# Nanobody substitutions against SecA from Bacillaceae

Target, preprotein translocase subunit SecA (possibly a single domain): MYLVHFFENKIELLNQLLGSVPAVGEMITVKGRKGKVTDVNQIDDKHVHVQITVEKVVVKNKLTAADLAKKKKR

Starting nanobody: QVQLQESGGGLVEAGGSLRLSCLGSGLDADLLLMGWFRQAPGKEREFVASINRDGDTTNYADSVKGRFTISRDNAKNTVYLQMSSLKPEDTAVYYCAGVDSYYNFVWGQGTQVTVSS

Predicted starting complex, target first:
Amino acid sequence: MYLVHFFENKIELLNQLLGSVPAVGEMITVKGRKGKVTDVNQIDDKHVHVQITVEKVVVKNKLTAADLAKKKKR
Amino acid sequence: QVQLQESGGGLVEAGGSLRLSCLGSGLDADLLLMGWFRQAPGKEREFVASINRDGDTTNYADSVKGRFTISRDNAKNTVYLQMSSLKPEDTAVYYCAGVDSYYNFVWGQGTQVTVSS
Repeated sequence: MYLVHFFENKIELLNQLLGSVPAVGEMITVKGRKGKVTDVNQIDDKHVHVQITVEKVVVKNKLTAADLAKKKKR
Repeated sequence: QVQLQESGGGLVEAGGSLRLSCLGSGLDADLLLMGWFRQAPGKEREFVASINRDGDTTNYADSVKGRFTISRDNAKNTVYLQMSSLKPEDTAVYYCAGVDSYYNFVWGQGTQVTVSS
């Protein structure tokens, strides 16, 4: 059993009780948003810190001026 | 300081349903995370399901997805595992687990579930 803390950079998004340690490259869902595991740091036998990068999902939101600006930069 | 007590185990025929309950008691029984694990004879204890404090984030082992539902009632400090479409391989001792506000782990004593063919 693991207490897994999920971070994006230095910000903890959530923590969960899980039966296994997430693997790098694994896709997970965080509060309705998909994110990719980029790093796993097992602190001890019960505590794990996981870095994720949350995918941008334009289709999930109405287009806004901010969304169009992001598209121009990418 | 927090104590967990499982109930609702028993003998059930394959294809049947059973609802497990886990009552939290003691100081600080409003646990951040709660879940269910199980241990079949001769096997390691395995994860079944977990739920966060608000009840909006749940996780399930692949072997139980679509058949088991975890829920909690914070007013009663209770977590539930609704099991349906039970199979003989679901036979195990089911343990309630929790994580308190200091990130300490708490275990119940277990309840036996036996699924006959």

The site comprised target strand residues Y2, L3, H5, L14 to L18, T29, V30 and H47, with loop residues M1, G19, K31 and K46. Both chains are numbered sequentially, without an antibody numbering scheme, and all substitutions were in the nanobody. Every structure and every change in binding came from computation, not experiment.

## Round 1: L33F and T57N

L33F in CDR1 with T57N in CDR2 was predicted to be deleterious relative to the starting design. The pair introduced an aromatic ring and an amide, but neither design had a reliable pose, so contacts could not explain the result.

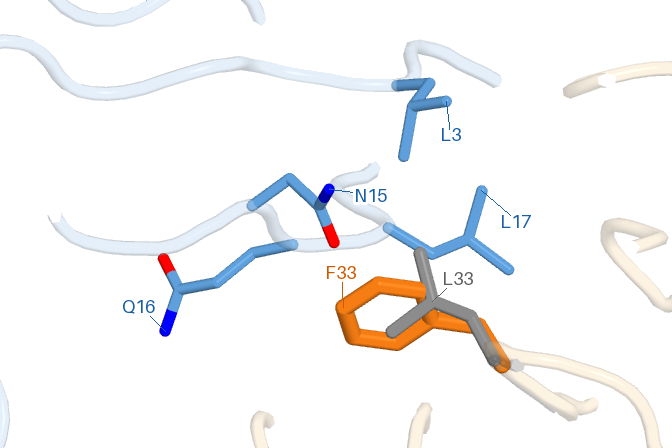
Binder L33F near target L3, N15, Q16 and L17, with the old side chain gray, the new one orange and target residues blue. Only one of the repeated predictions is pictured each time, with dashes for its possible hydrogen bonds; the description keeps to bonds found in a majority of the models.

## Round 2: S50A

Removing a CDR2 hydroxyl through S50A was predicted to be harmful. Alanine cannot form side-chain hydrogen bonds, although no lost partner could be identified while the pose remained uncertain.

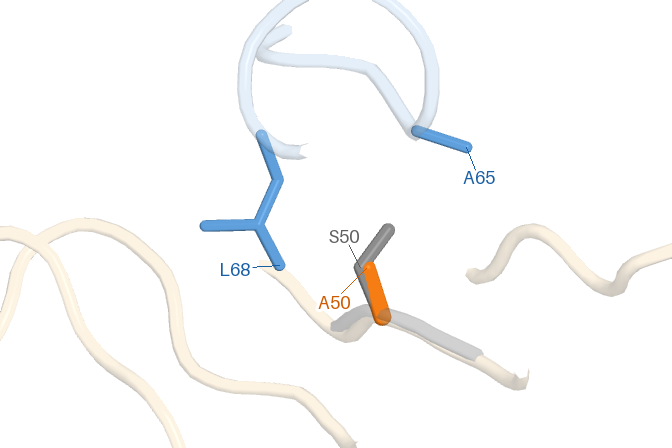
Binder S50A with target A65 and L68, the old binder overlaid on the new pose.

## Round 3: L33M and T57M

Together, L33M and T57M were predicted to be deleterious. Flexible, nonpolar methionines in CDR1 and CDR2 produced no dependable binding mode, and their effects could not be separated.

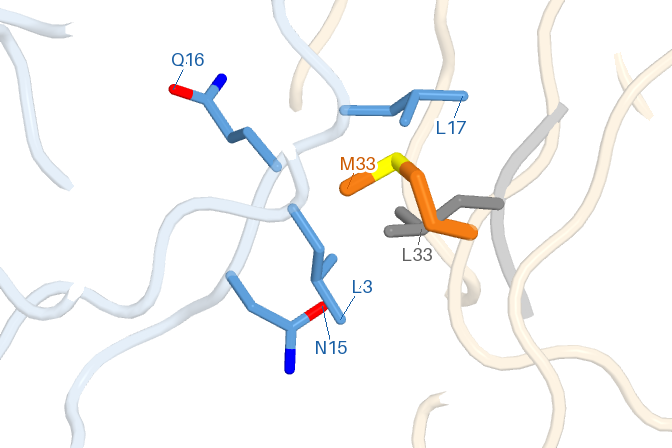
Binder L33M beside target L3, N15, Q16 and L17.

## Round 4: G35F

For G35F, at the end of CDR1, the prediction was harmful. A large ring in place of glycine may have crowded neighbouring residues, but there was no trustworthy complex in which to check this.

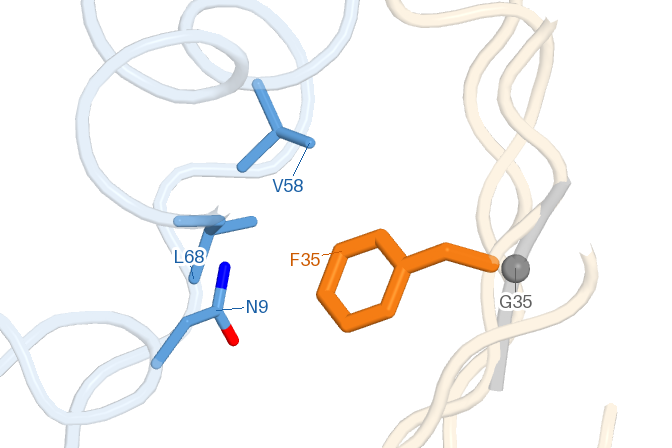
Binder G35F with target N9, V58 and L68, the old binder overlaid on the new pose.

## Round 5: N59T and F105N

N59T in CDR2, combined with F105N in CDR3, was predicted to be deleterious. One shortened a polar side chain and the other exchanged an aromatic ring for an amide. The nanobody's placement stayed unresolved.

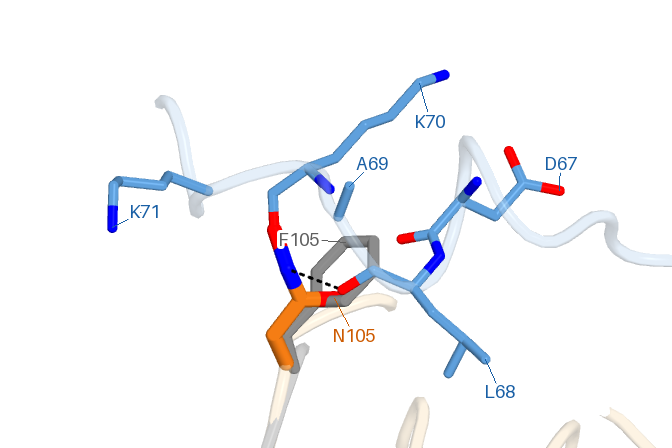
Binder F105N with target D67, L68, A69, K70 and K71, the old binder overlaid on the new pose.

## Round 6: N59G

N59G was predicted to be harmful. Simply deleting this CDR2 side chain did not settle the pose, and no contacts could be assigned.

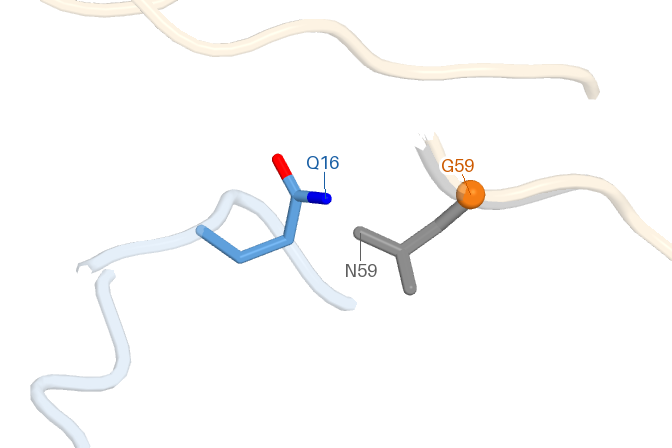
Binder N59G with target Q16, the old binder overlaid on the new pose.

## Round 7: G35Q

The CDR1 substitution G35Q was predicted to be deleterious, again without a reliable pose. Since polar and aromatic replacements both fared worse than glycine, binder position 35 may have had little room to spare.

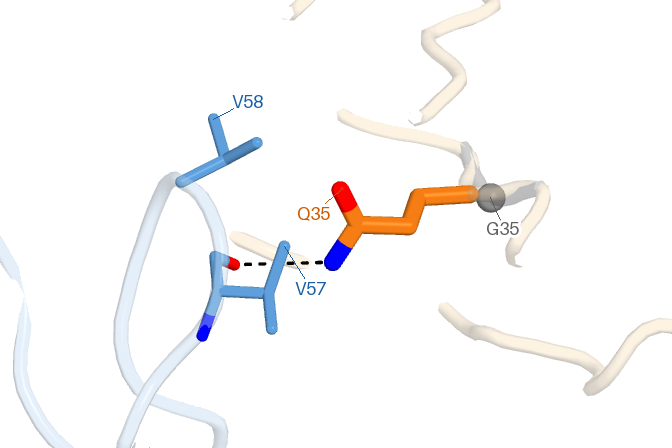
Binder G35Q with target V57 and V58, the old binder overlaid on the new pose.

## Round 8: S50L

Placing leucine in CDR2 through S50L was predicted to be harmful. Like alanine, it lacked serine's hydroxyl, though the uncertain pose left the cause open. The starting sequence remained the best design so far.

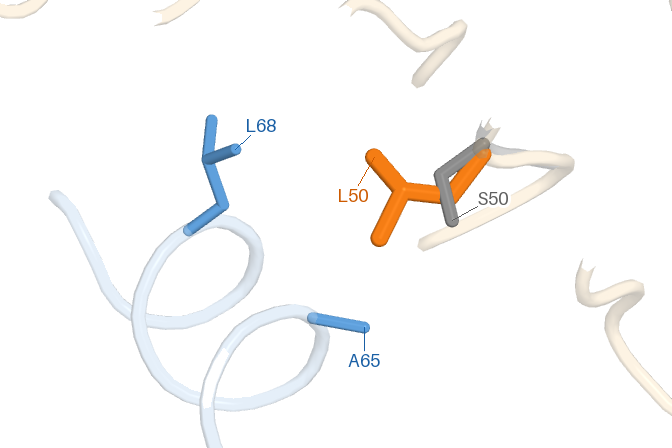
Binder S50L with target A65 and L68, the old binder overlaid on the new pose.

## Round 9: N59V and Y103D

N59V in CDR2 with Y103D in CDR3 was predicted to be beneficial. A well-defined pose emerged, in which binder V59 rested against target L18 and binder D103 hydrogen-bonded to target H47. Valine offered a nonpolar partner for leucine, and aspartate an acceptor for histidine, so either could have contributed. Both were carried forward.

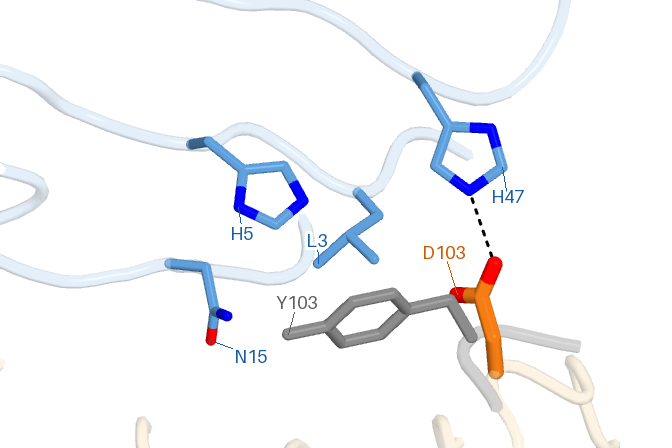
Binder Y103D among target L3, H5, N15 and H47.

## Round 10: S50R and F105R

Introducing S50R in CDR2 and F105R in CDR3 was predicted to be strongly deleterious. In the best design so far, binder S50 hydrogen-bonded to target Q16 and the L17 backbone, while binder F105 lay against target M1, L3, K46 and H47. With two arginines, no reliable pose remained. Long, charged side chains probably suited neither the close polar contact nor the partly hydrophobic patch.

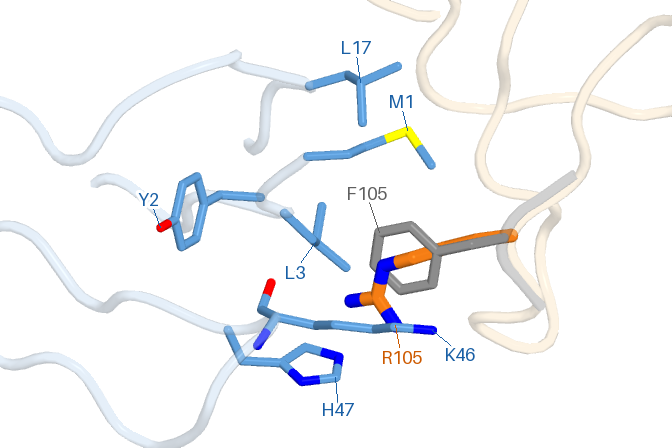
Binder F105R with target M1, Y2, L3, L17, K46 and H47, the variant overlaid on the earlier design's pose.

## Round 11: N52S and F105Q

N52S in CDR2 and F105Q in CDR3 were jointly predicted to be harmful. Binder N52 had made a backbone hydrogen bond with target Q16, and the F105 ring had covered the patch around target M1 and L3. The pose became uncertain. Serine retains the same backbone groups, making loss of the ring a plausible but unisolated cause.

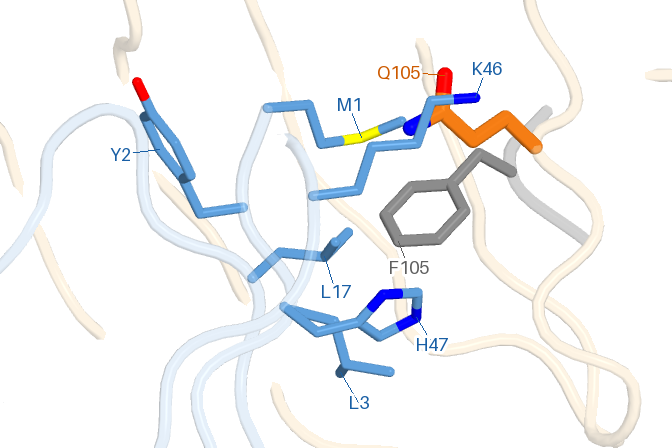
Binder F105Q with target M1, Y2, L3, L17, K46 and H47.

## Round 12: T57N

On its own, T57N in CDR2 was predicted to be strongly beneficial. Threonine had made only a backbone hydrogen bond with target Q16. Asparagine kept it, added hydrogen bonds to Q16 and the target K31 backbone, and packed against target L14 and K31. Binder D56 also gained a salt bridge with K31, while binder N52 lost its backbone bond to Q16.

The amide, both a donor and an acceptor, apparently tied these target residues together. T57N was retained. Its different showing in round 1 could have reflected either the accompanying L33F or the absence of the round 9 substitutions.

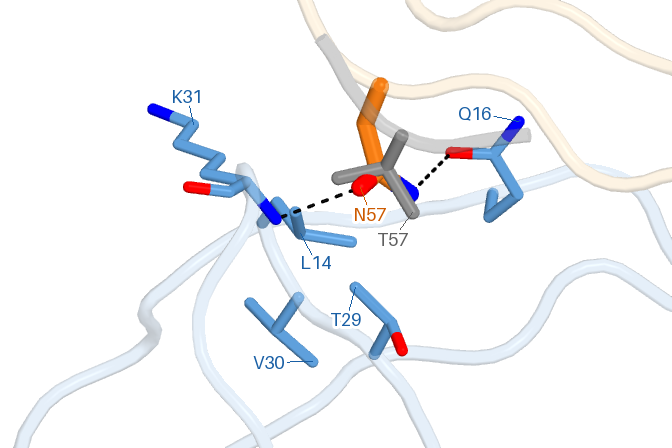
Binder T57N among target L14, Q16, T29, V30 and K31.

## Round 13: I51Y and D56L

The CDR2 pair I51Y and D56L was predicted to be very harmful. Binder residue 51 only grazed target Q16, whether isoleucine or tyrosine. Leucine at 56, however, lost aspartate's packing and salt bridge with target K31. Binder D103 also lost its hydrogen bond to target H47. New packing by binder L33 and D103 did not compensate, and the missing charge pair was the likeliest explanation.

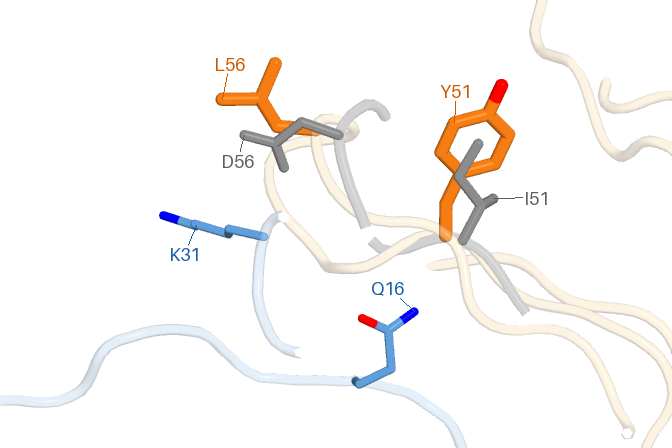
Binder D56L and I51Y with target Q16 and K31.

## Round 14: R53K and N57T

R53K with the reversion N57T, both in CDR2, was predicted to be strongly deleterious. Neither basic residue at 53 had a stable target contact. Threonine at 57 kept the backbone-mediated bonds with target Q16 and K31 but lost the additional Q16 bond and the K31 packing. Binder N52 regained its Q16 bond, whereas the D56 salt bridge and binder F37's contact with target G19 disappeared. This largely mirrored round 12, pointing to the loss of asparagine.

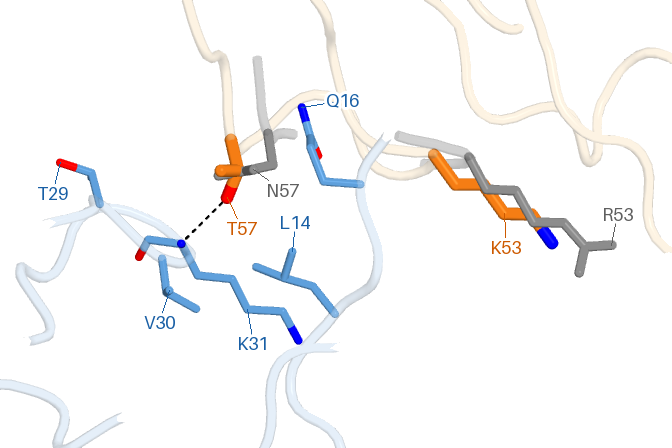
Binder N57T and R53K with target L14, Q16, T29, V30 and K31.

## Round 15: N52A and D103Q

For N52A in CDR2 with D103Q in CDR3, the prediction was very harmful. Binder N52 had lightly brushed target L14, N15, Q16 and K31, whereas alanine made no lasting contact. Glutamine at 103 packed against target L3 instead of bonding to target H47. Binder L33 gained target L17, but the D56 salt bridge and N57's packing on target K31 were lost. Binder N52 may therefore have helped position its loop.

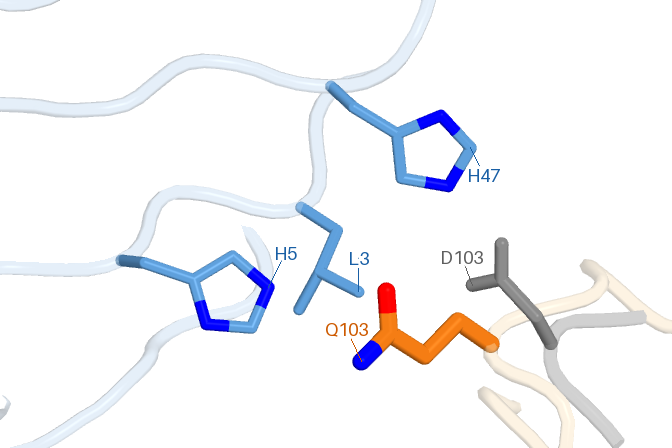
Binder D103Q with target L3, H5 and H47.

## Round 16: V59L and D103Q

Combining V59L in CDR2 with D103Q in CDR3 was predicted to be deleterious. Leucine touched target Q16 and L18, as valine had, and glutamine kept the hydrogen bond to target H47 but not the packing. Binder N57 shifted its packing from target K31 to V30, and binder V99 reached target L17. These modest changes did not clearly explain the outcome. The smaller penalty than in round 15, which shared D103Q, suggested that N52A had been costly there.

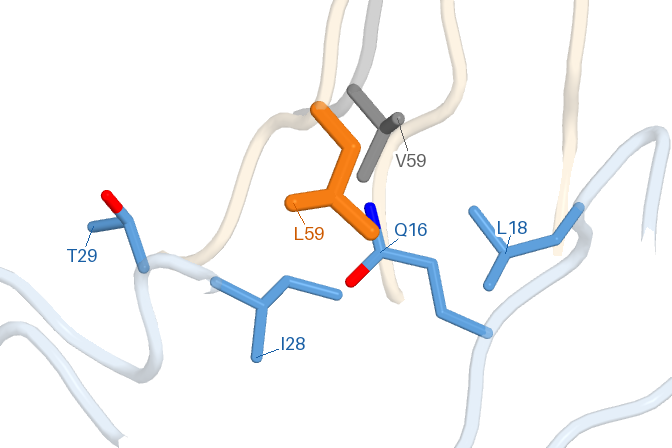
Binder V59L with target Q16, L18, I28 and T29.

## Round 17: L33P and D103Y

L33P in CDR1 with the reversion D103Y in CDR3 was predicted to be helpful. Proline kept leucine's contacts with target L3, N15 and Q16 and added L17. Tyrosine gave up the hydrogen bond to target H47 and lay against target L3 and H5. Binder V99 gained target L3 and L17, and binder F105 gained target Y2, although binder F37 left target G19.

Broader nonpolar packing seemed to outweigh the lost bond, though neither substitution was isolated. Both were kept, which also showed that a well-defined pose did not require aspartate at 103.

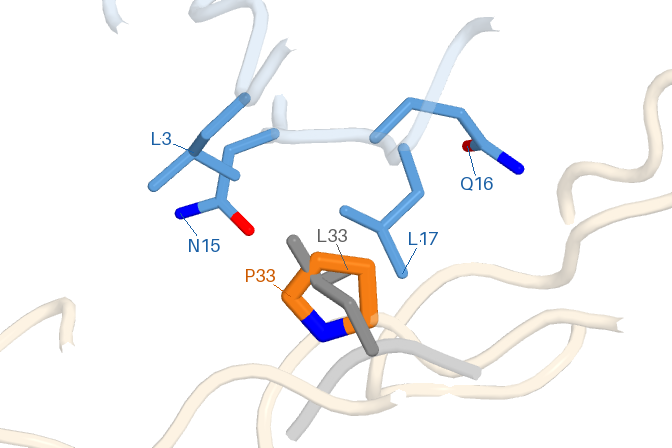
Binder L33P against target L3, N15, Q16 and L17.

## Round 18: P33L and Y103H

P33L in CDR1 with Y103H in CDR3 was predicted to be harmful. Leucine kept target N15, Q16 and L17 but lost L3. Histidine retained target L3, lost H5 and made a backbone hydrogen bond with H47. Binder F37 gained target L17, but binder S50 lost both hydrogen bonds to target Q16. The pair may have shifted the nanobody enough to disrupt this polar contact, and it was not kept.

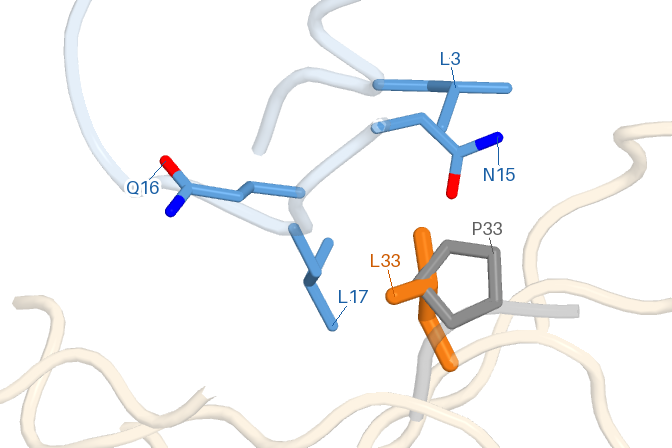
Binder P33L against target L3, N15, Q16 and L17.

## The final design and what the target favors

The best design overall came from round 17 and carried L33P, T57N and N59V: QVQLQESGGGLVEAGGSLRLSCLGSGLDADLLPMGWFRQAPGKEREFVASINRDGDNTVYADSVKGRFTISRDNAKNTVYLQMSSLKPEDTAVYYCAGVDSYYNFVWGQGTQVTVSS

It had a confidently modelled interface and was predicted to be a large improvement over the start.

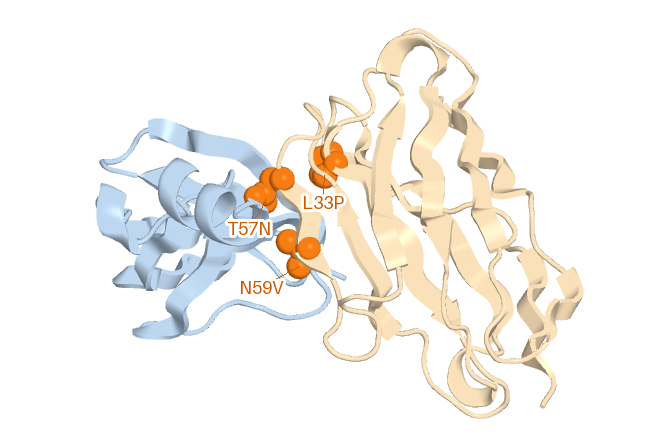
The whole final complex, with the target pale blue, the binder pale orange and side chains that differ from the start as orange spheres.

The predictions favored a polar CDR2 facing target Q16 and K31. Binder S50 supplied a small hydroxyl side chain for hydrogen bonding around Q16 and the L17 backbone, N57 an amide linking Q16 with the K31 backbone, and D56 a negative charge for K31. Asparagine at 57 had the clearest support from a single substitution.

Around this network, the models favored nonpolar packing. Compact binder P33 and V99 met target L3 and L17, and binder V59 met target L18. Aromatic binder Y103 covered target L3 and H5, while F105 spanned target M1, Y2, L3, L17 and K46. In the framework, binder F37 and W107 contacted target M1, and binder F47 contacted target L18 and G19.

The predictions argued against enlarging binder G35, replacing S50, trimming N52 or putting polar or charged residues at 105, although the evidence for the last two came only from paired substitutions. They also disfavored disturbing the salt bridge between binder D56 and target K31, since all three variants that lost it while keeping a defined pose were predicted to be strongly deleterious.